# Mutating a minibinder against an adaptin-like N-terminal domain protein

The target is a clathrin/coatomer adaptor adaptin-like N-terminal domain-containing protein from Bilateria.

Target sequence: MEGGDLDPKVLSELKELATEVDVDFVRKAVRAIGRCAIKVETSTERCVSTLLELIQTKVNYVVQEAIVVIKDIFRKYPNRYESIISTLCENLDTLDEPEAR

Starting minibinder, 85 residues: PSGAEIMRAKMTVITRKLIAEAKVVIRKLDREFMEALREYREADASGLYSRAEVERKERRADEASARVVAALMYWLSLVYILPGL

The predicted pose of the binder on its target:
């Protein structure tokens, strides 16, 4: 049985949970996205893209958790992940800006 | 401003400079990776290169990707600490 694609509804639900005000819920949701990226290789690109969207919310604890999770994904899959590298490179300018407000 | 506030401001400026320099390096390494990957894929698909030549091109692409990842991990580490400065 091949590890198939992650159900888009599950990924969307995790993203919604990660935008909640409950810090514990948000941390668990972000970590779950990371586990999905690691466990289901075909979904890694979508999970990384979702983590990048969460980083752009500029909520400090969400950003910090998402960056840790992305580092974990790179550690697990150090081989040529050209799409992940491309995605991060496209966002270099937006990820390092502090919250202006 | 206090001395602590001045020191934090200086560390933030230094960190932002390191981030900017890391981005330049990442973009250069990404271009090199994409070129090496293209060369490997073309050689592998063409059948015009010896097995050893294709393997050398593959290793070059792998090494280039590893450099990009290392630079991205370094850059992410800088971004991670920036809000704490």
């Amino acid at each position: 049985m091949e590890g198939g694609d992650l159900d888009p509804k599950v990924l969307s639900e995790l993203k919604e949970l990660a935008t909640e005000v409950d810090v514990d819920f948000v941390r668990k949701a972000v970590r779950a996205i990371g586990r999905c990226a690691i466990k289901v290789e075909t979904s890694t690109e979508r999970c990384v893209s979702t983590l990048l969207e969460l980083i752009q919310t500029k909520v400090n604890y969400v950003v910090q958790e998402a960056i840790v999770v992305i580092k974990d994904i790179f550690r697990k899959y150090p081989n040529r992940y050209e799409s992940i590298i491309s995605t991060l490179c496209e966002n270099l300018d937006t990820l390092d800006e502090p919250e202006a407000r | 401003p206090s001395g602590a506030e001045i020191m934090r401001a200086k560390m933030t400026v230094i960190t932002r400079k390191l981030i900017a320099e890391a981005k330049v390096v990442i973009r250069k390494l990404d271009r090199e990776f994409m070129e090496a990957l293209r060369e490997y894929r073309e050689a592998d698909a063409s059948g015009l290169y010896s097995r050893a030549e294709v393997e050398r091109k593959e290793r070059r692409a792998d090494e280039a990707s590893a450099r990009v990842v290392a630079a991205l991990m370094y850059w992410l580490s800088l971004v991670y600490i920036l809000p704490g400065l």

All structures and binding outcomes described here are computed, and none has been measured.

## R51E

The first mutant reverses the charge of R51, on binder helix 2, which has no steady contact with the target. Predicted binding is essentially unchanged. E51 finds no partner either, which probably explains the tolerance, although elsewhere binder S65 now meets target Y81. The starting sequence remains the working design.

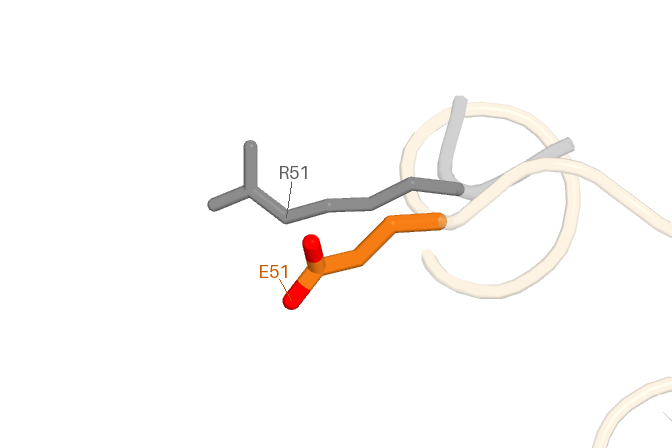
R51E, with the old side chain gray and the new one orange; target residues, blue in close-ups, are too distant to appear here. Here and below, any dashes link polar atoms that lie close in one sampled model; only those that persist from model to model count as bonds in the text.

## V69A

Binder V69, on helix 2, rests against target F74. Trimming it to alanine is predicted to impair binding. The mutant cannot be placed reliably on the target, so its contacts are unknown. A lone methyl group may be too small to cover the aromatic ring. V69 stays.

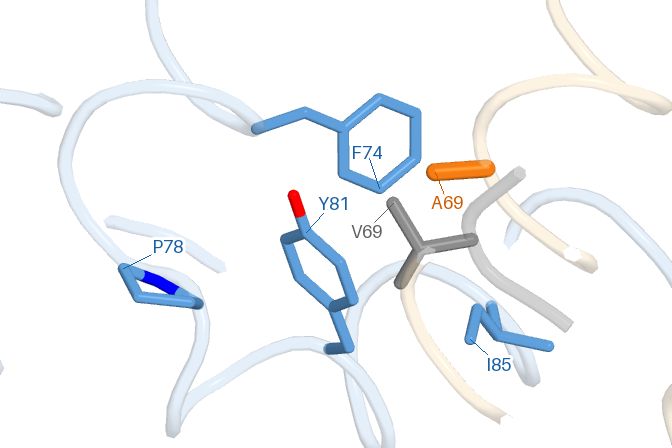
V69A beside target F74, P78, Y81 and I85.

## K23E+F33Y

Both mutations fall on binder helix 1. K23 lies against target L92 and forms salt bridges with D93 and D96, while F33 touches target E82 and I85. The pair is predicted to be deleterious, and no dependable binding mode emerges. A glutamate facing two aspartates would plausibly be repelled, but its effect cannot be separated from that of the added tyrosine hydroxyl. Neither mutation is kept.

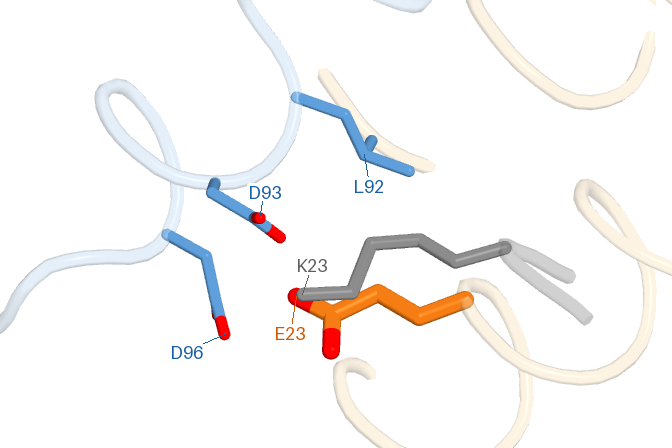
K23E with target L92, D93 and D96.

## D30Y+L72Q

Binder D30, on helix 1, contacts target C89, and binder L72, on helix 2, sits against target I85 and L88. With both replaced, predicted binding is reduced and the arrangement of the complex is uncertain. Glutamine may bring a polar amide into a hydrophobic patch, tyrosine may crowd C89, or both. The working design stays as it is.

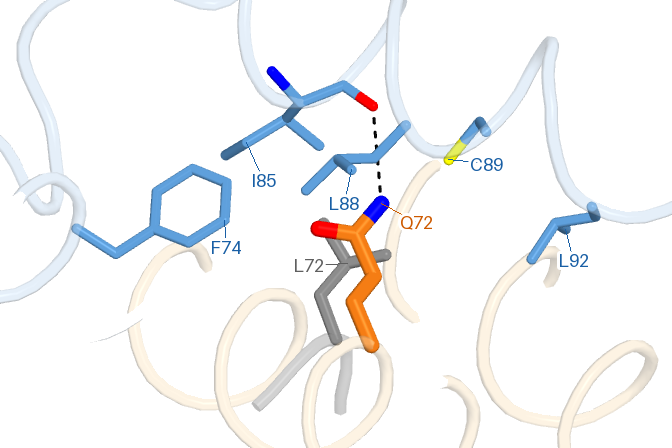
L72Q among target F74, I85, L88, C89 and L92.

## K23Y

This mutant changes only binder K23, the partner of target L92, D93 and D96. Tyrosine here is predicted to impair binding, leaving no trustworthy model of the interface. A neutral ring cannot form the two salt bridges, which is the likely cost. The lysine is retained.

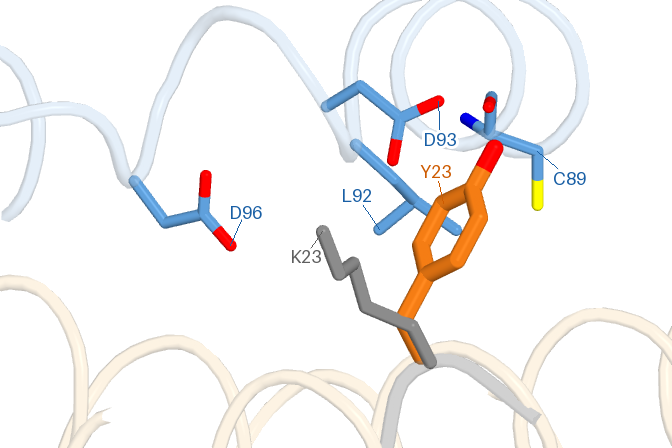
K23Y near target C89, L92, D93 and D96.

## L76I

Binder L76, on helix 2, touches target I67. Exchanging it for its isomer is predicted to be deleterious, and the binder's placement becomes unclear. Isoleucine is similarly hydrophobic but branches closer to the backbone, so side-chain shape or a lower helix propensity may be responsible. L76 stays.

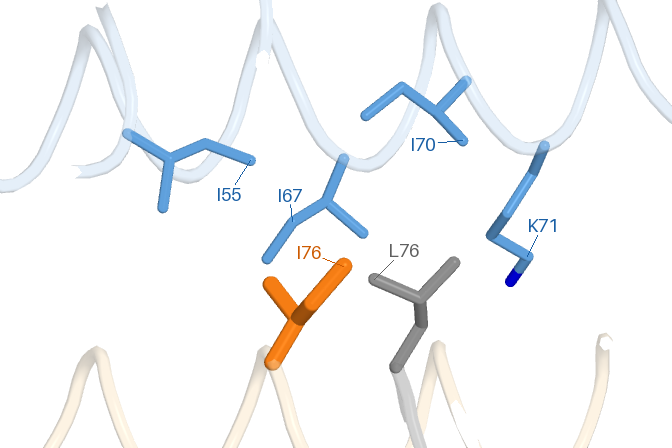
L76I with target I55, I67, I70 and K71.

## Y80R

Near the end of helix 2, binder Y80 lies against target Q64 and I67. With arginine in its place, predicted binding is improved. Binder R80 still touches Q64, and the binder's terminal L85 gains a contact with target K58. A flexible chain with a polar tip may suit the glutamine and let the binder's tail settle differently. Y80R enters the working design.

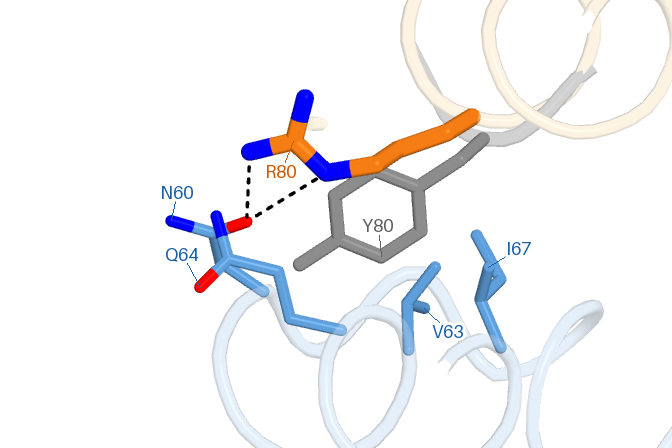
Y80R alongside target N60, V63, Q64 and I67.

## K23H

In the working design, binder K23 bridges target D93 and D96, touches L92 and donates a hydrogen bond to the L92 backbone. Histidine is predicted to impair binding severely, and the mutant has no well-defined position on the target. Being shorter and mostly uncharged, histidine probably cannot engage the acidic pair as lysine does. The mutation is dropped.

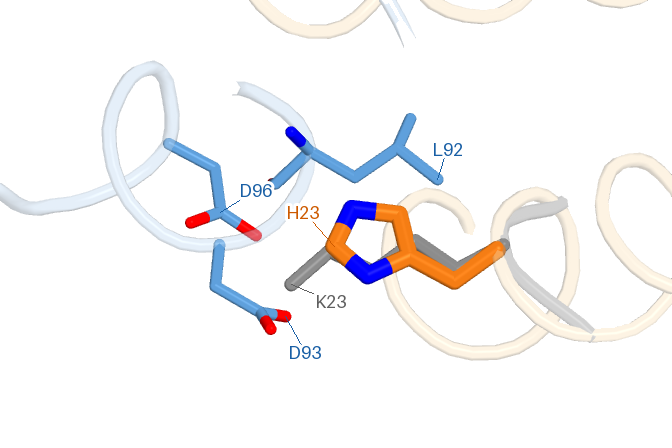
K23H next to target L92, D93 and D96.

## V68Y

Binder V68, on helix 2, contacts target I85. Predicted binding is greatly reduced when it becomes tyrosine. The modelled complex is too uncertain to yield contacts, but the large ring may not fit where the helix passes I85. Valine is kept.

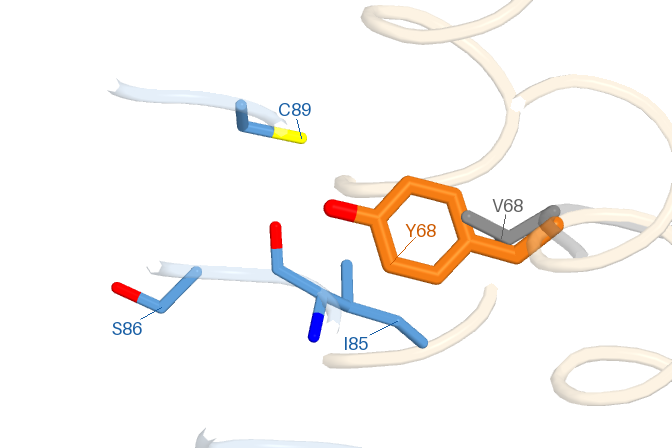
V68Y with target I85, S86 and C89.

## R41K+S65E

Binder R41, on helix 1, forms a salt bridge with target E82, while binder S65, on helix 2, only grazes target Y81. Together the mutations are predicted to improve binding greatly.

K41 preserves the bridge to E82. E65 adds a salt bridge with target R80, lies against Y81 and forms a hydrogen bond with its backbone. The new contacts suggest that glutamate reaches partners that serine cannot, though this mutant alone does not divide the credit. Both mutations join Y80R in the working design.

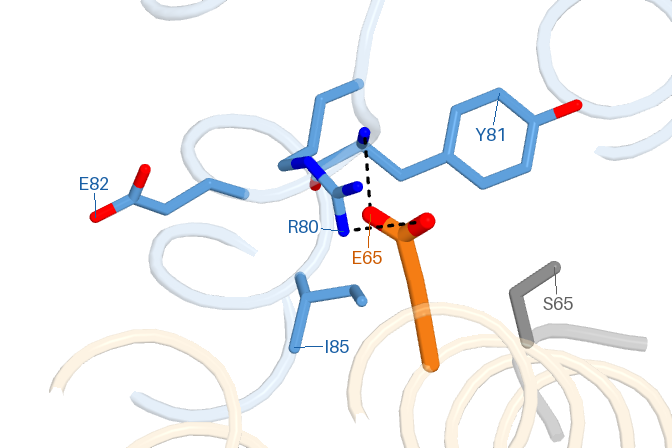
S65E beside target R80, Y81, E82 and I85.

## K23R+E58V

Binder K23 engages target L92, D93 and D96, and binder E58, on helix 2, now makes only marginal contact with target R80. This combination is predicted to be strongly deleterious.

R23 keeps both salt bridges and the L92 contact and also leans on D96, while V58 has no lasting partner. These contacts do not explain so large a loss. Arginine's geometry, the removal of a negative charge near target R80 or valine's poor fit to a helix could each contribute. Neither mutation is carried forward.

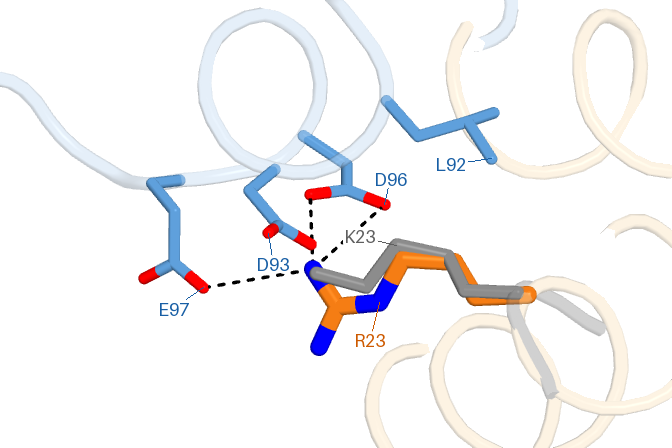
K23R with target L92, D93, D96 and E97.

## E65Q

Binder E65 pairs with target R80 and holds Y81 through packing and a backbone hydrogen bond. With glutamine, similar in size but neutral, predicted binding is reduced.

Q65 keeps both Y81 interactions and touches target I85, but loses the salt bridge. Binder E58 pairs with target R80 instead, apparently without making up the difference. This suggests that the charge at position 65 matters in itself, and E65 stays.

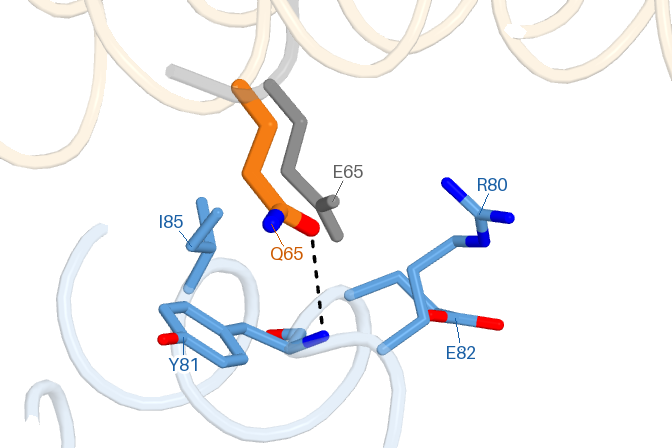
E65Q near target R80, Y81, E82 and I85.

## L72W

Binder L72 sits against target I85 and L88. Enlarging it to tryptophan is predicted to impair binding sharply, and no reliable complex results. Hydrophobic character alone seems insufficient here, perhaps because the indole needs more room than the patch offers. The leucine remains.

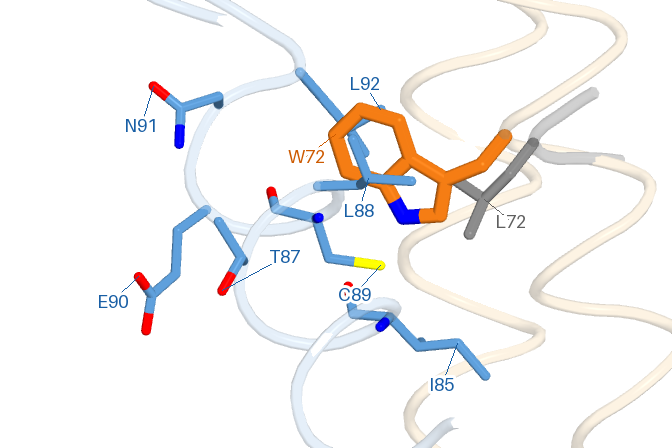
L72W among target residues including I85, L88, C89 and L92.

## L76V

Binder L76 contacts target I70 in the working design. With valine, predicted binding is greatly reduced and the binding mode is unresolved. Like isoleucine, valine branches at the beta carbon, and it is shorter too. Both results suggest a need for leucine's shape or its preference for helices, so L76 is kept.

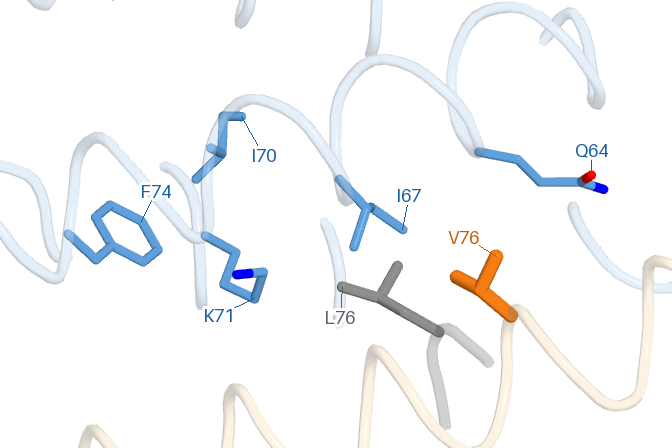
L76V with target Q64, I67, I70, K71 and F74.

## S77T

Binder S77, on helix 2, forms a hydrogen bond with target K71. Adding a methyl group to make threonine is predicted to be deleterious. T77 keeps the bond, so the contacts leave the result unexplained, although beta branching within the helix is a possible cost. Serine stays.

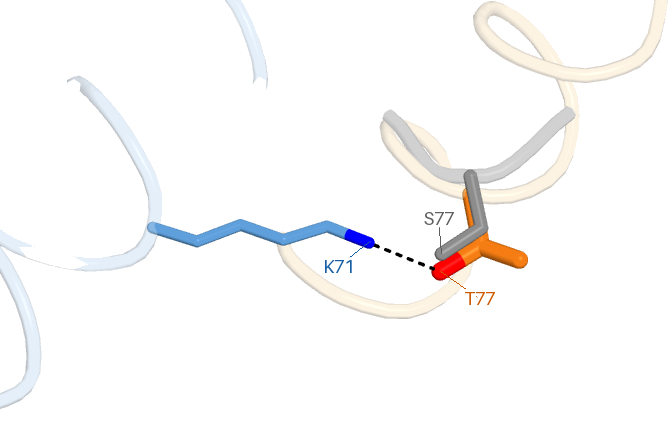
S77T beside target K71.

## R80L

In the working design, binder R80 forms hydrogen bonds with target Q64 through both backbone and side chain, and lies along Q64 and I67. It also sits near the like charge of target K71. Leucine is predicted to impair binding severely, and the mutant's placement is unreliable. Any relief from repulsion seems outweighed by the loss of reach and a polar tip, features that arginine shares with the original tyrosine. Arginine is retained.

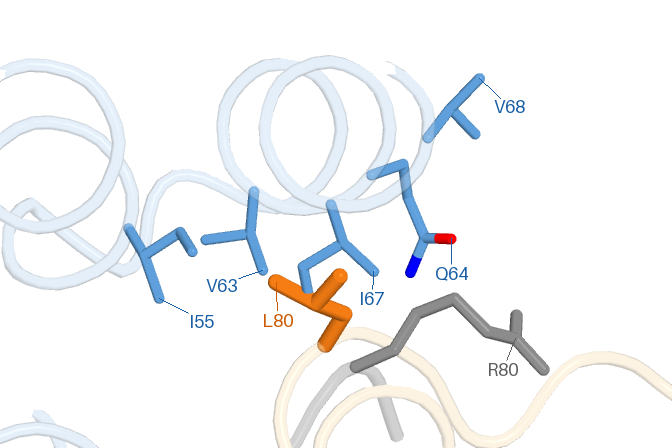
R80L with target I55, V63, Q64, I67 and V68.

## E65R

This mutation reverses the charge of binder E65, the partner of target R80 and Y81. Predicted binding is greatly reduced.

R65 still touches Y81 and finds a salt bridge with target E82, but loses the bridge to target R80 and the backbone hydrogen bond. Binder L37 and D62 also lose their contacts with target R80, and binder F33 leaves target I85. Repulsion between the two arginines plausibly disturbs the whole patch. E65 is kept.

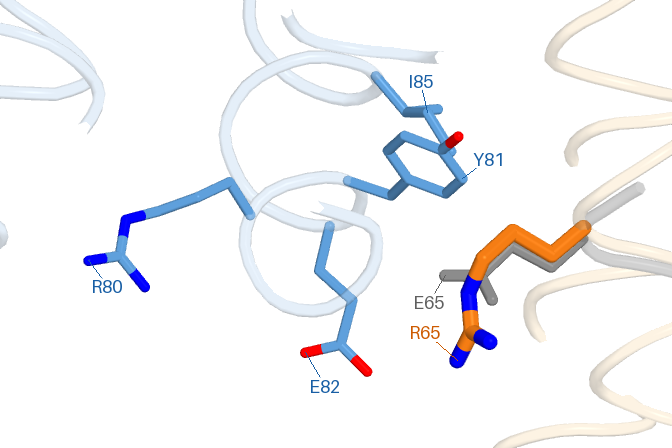
E65R alongside target R80, Y81, E82 and I85.

## P83W

Binder P83, at the end of helix 2, makes no consistent contact with the target. Tryptophan here is predicted to be beneficial.

W83 nestles against target K58, V63 and P98. It forms a hydrogen bond with the backbone of target L95, and its own backbone forms another with target N60. Binder L72 also gains a contact with target F74, as does binder L82 with target P98. The indole probably fills a site that proline leaves unused, and removing proline may free the backbone as well. P83W joins the working design.

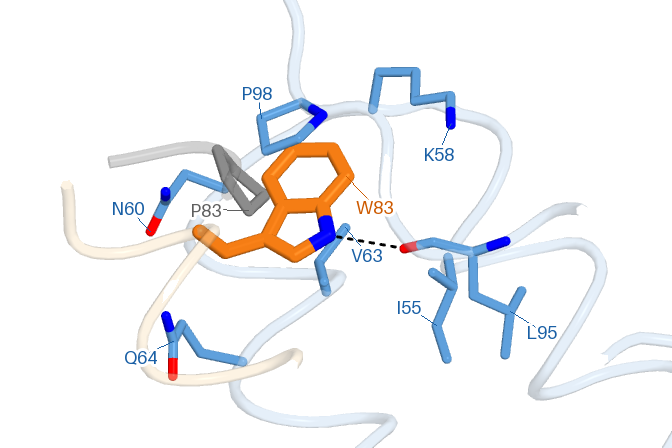
P83W among target I55, K58, N60, V63, Q64, L95 and P98.

## R41K+S65E+Y80R+P83W

The best design overall carries these four mutations. Its predicted binding is greatly improved over the start, and its interface is modelled with confidence.

Final sequence: PSGAEIMRAKMTVITRKLIAEAKVVIRKLDREFMEALREYKEADASGLYSRAEVERKERRADEAEARVVAALMYWLSLVRILWGL

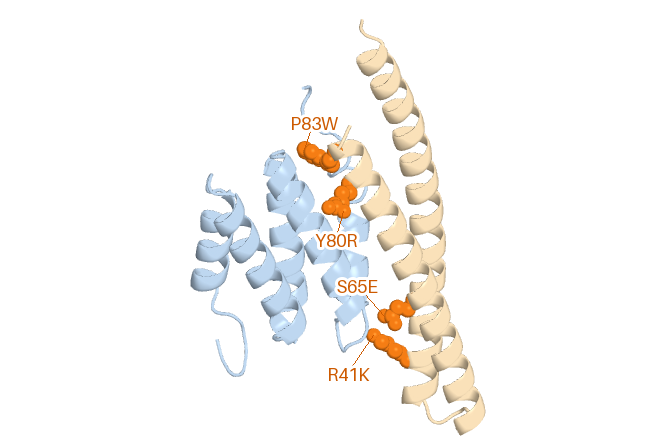
The whole final complex, with the target pale blue, the binder pale orange and side chains that differ from the start as orange spheres.

## What this target wants from a binder

The predictions favor a closely fitted hydrophobic face on helix 2, where binder V68, V69, L72 and L76 cover target I67, I70, F74, I85 and L88. They disfavor large rings at binder positions 68 and 72, alanine at 69, and beta-branched residues at 76 or at 77, where serine bonds to target K71.

Around this core, the models favor complementary charges. Lysine at binder position 23 serves target D93 and D96, and neutral rings there reduce predicted binding. Even arginine, tried only with E58V, is not a proven substitute. Binder position 65 does best with glutamate facing target R80, less well with a neutral amide and much worse with arginine. Either basic residue tried at binder position 41 maintains the bridge to target E82.

Near the binder's C-terminus, the predictions favor a long, polar-tipped arginine at 80 against target Q64, with leucine best avoided. At 83 they favor tryptophan, which extends the interface to target K58, V63 and P98 by combining packing with hydrogen bonds.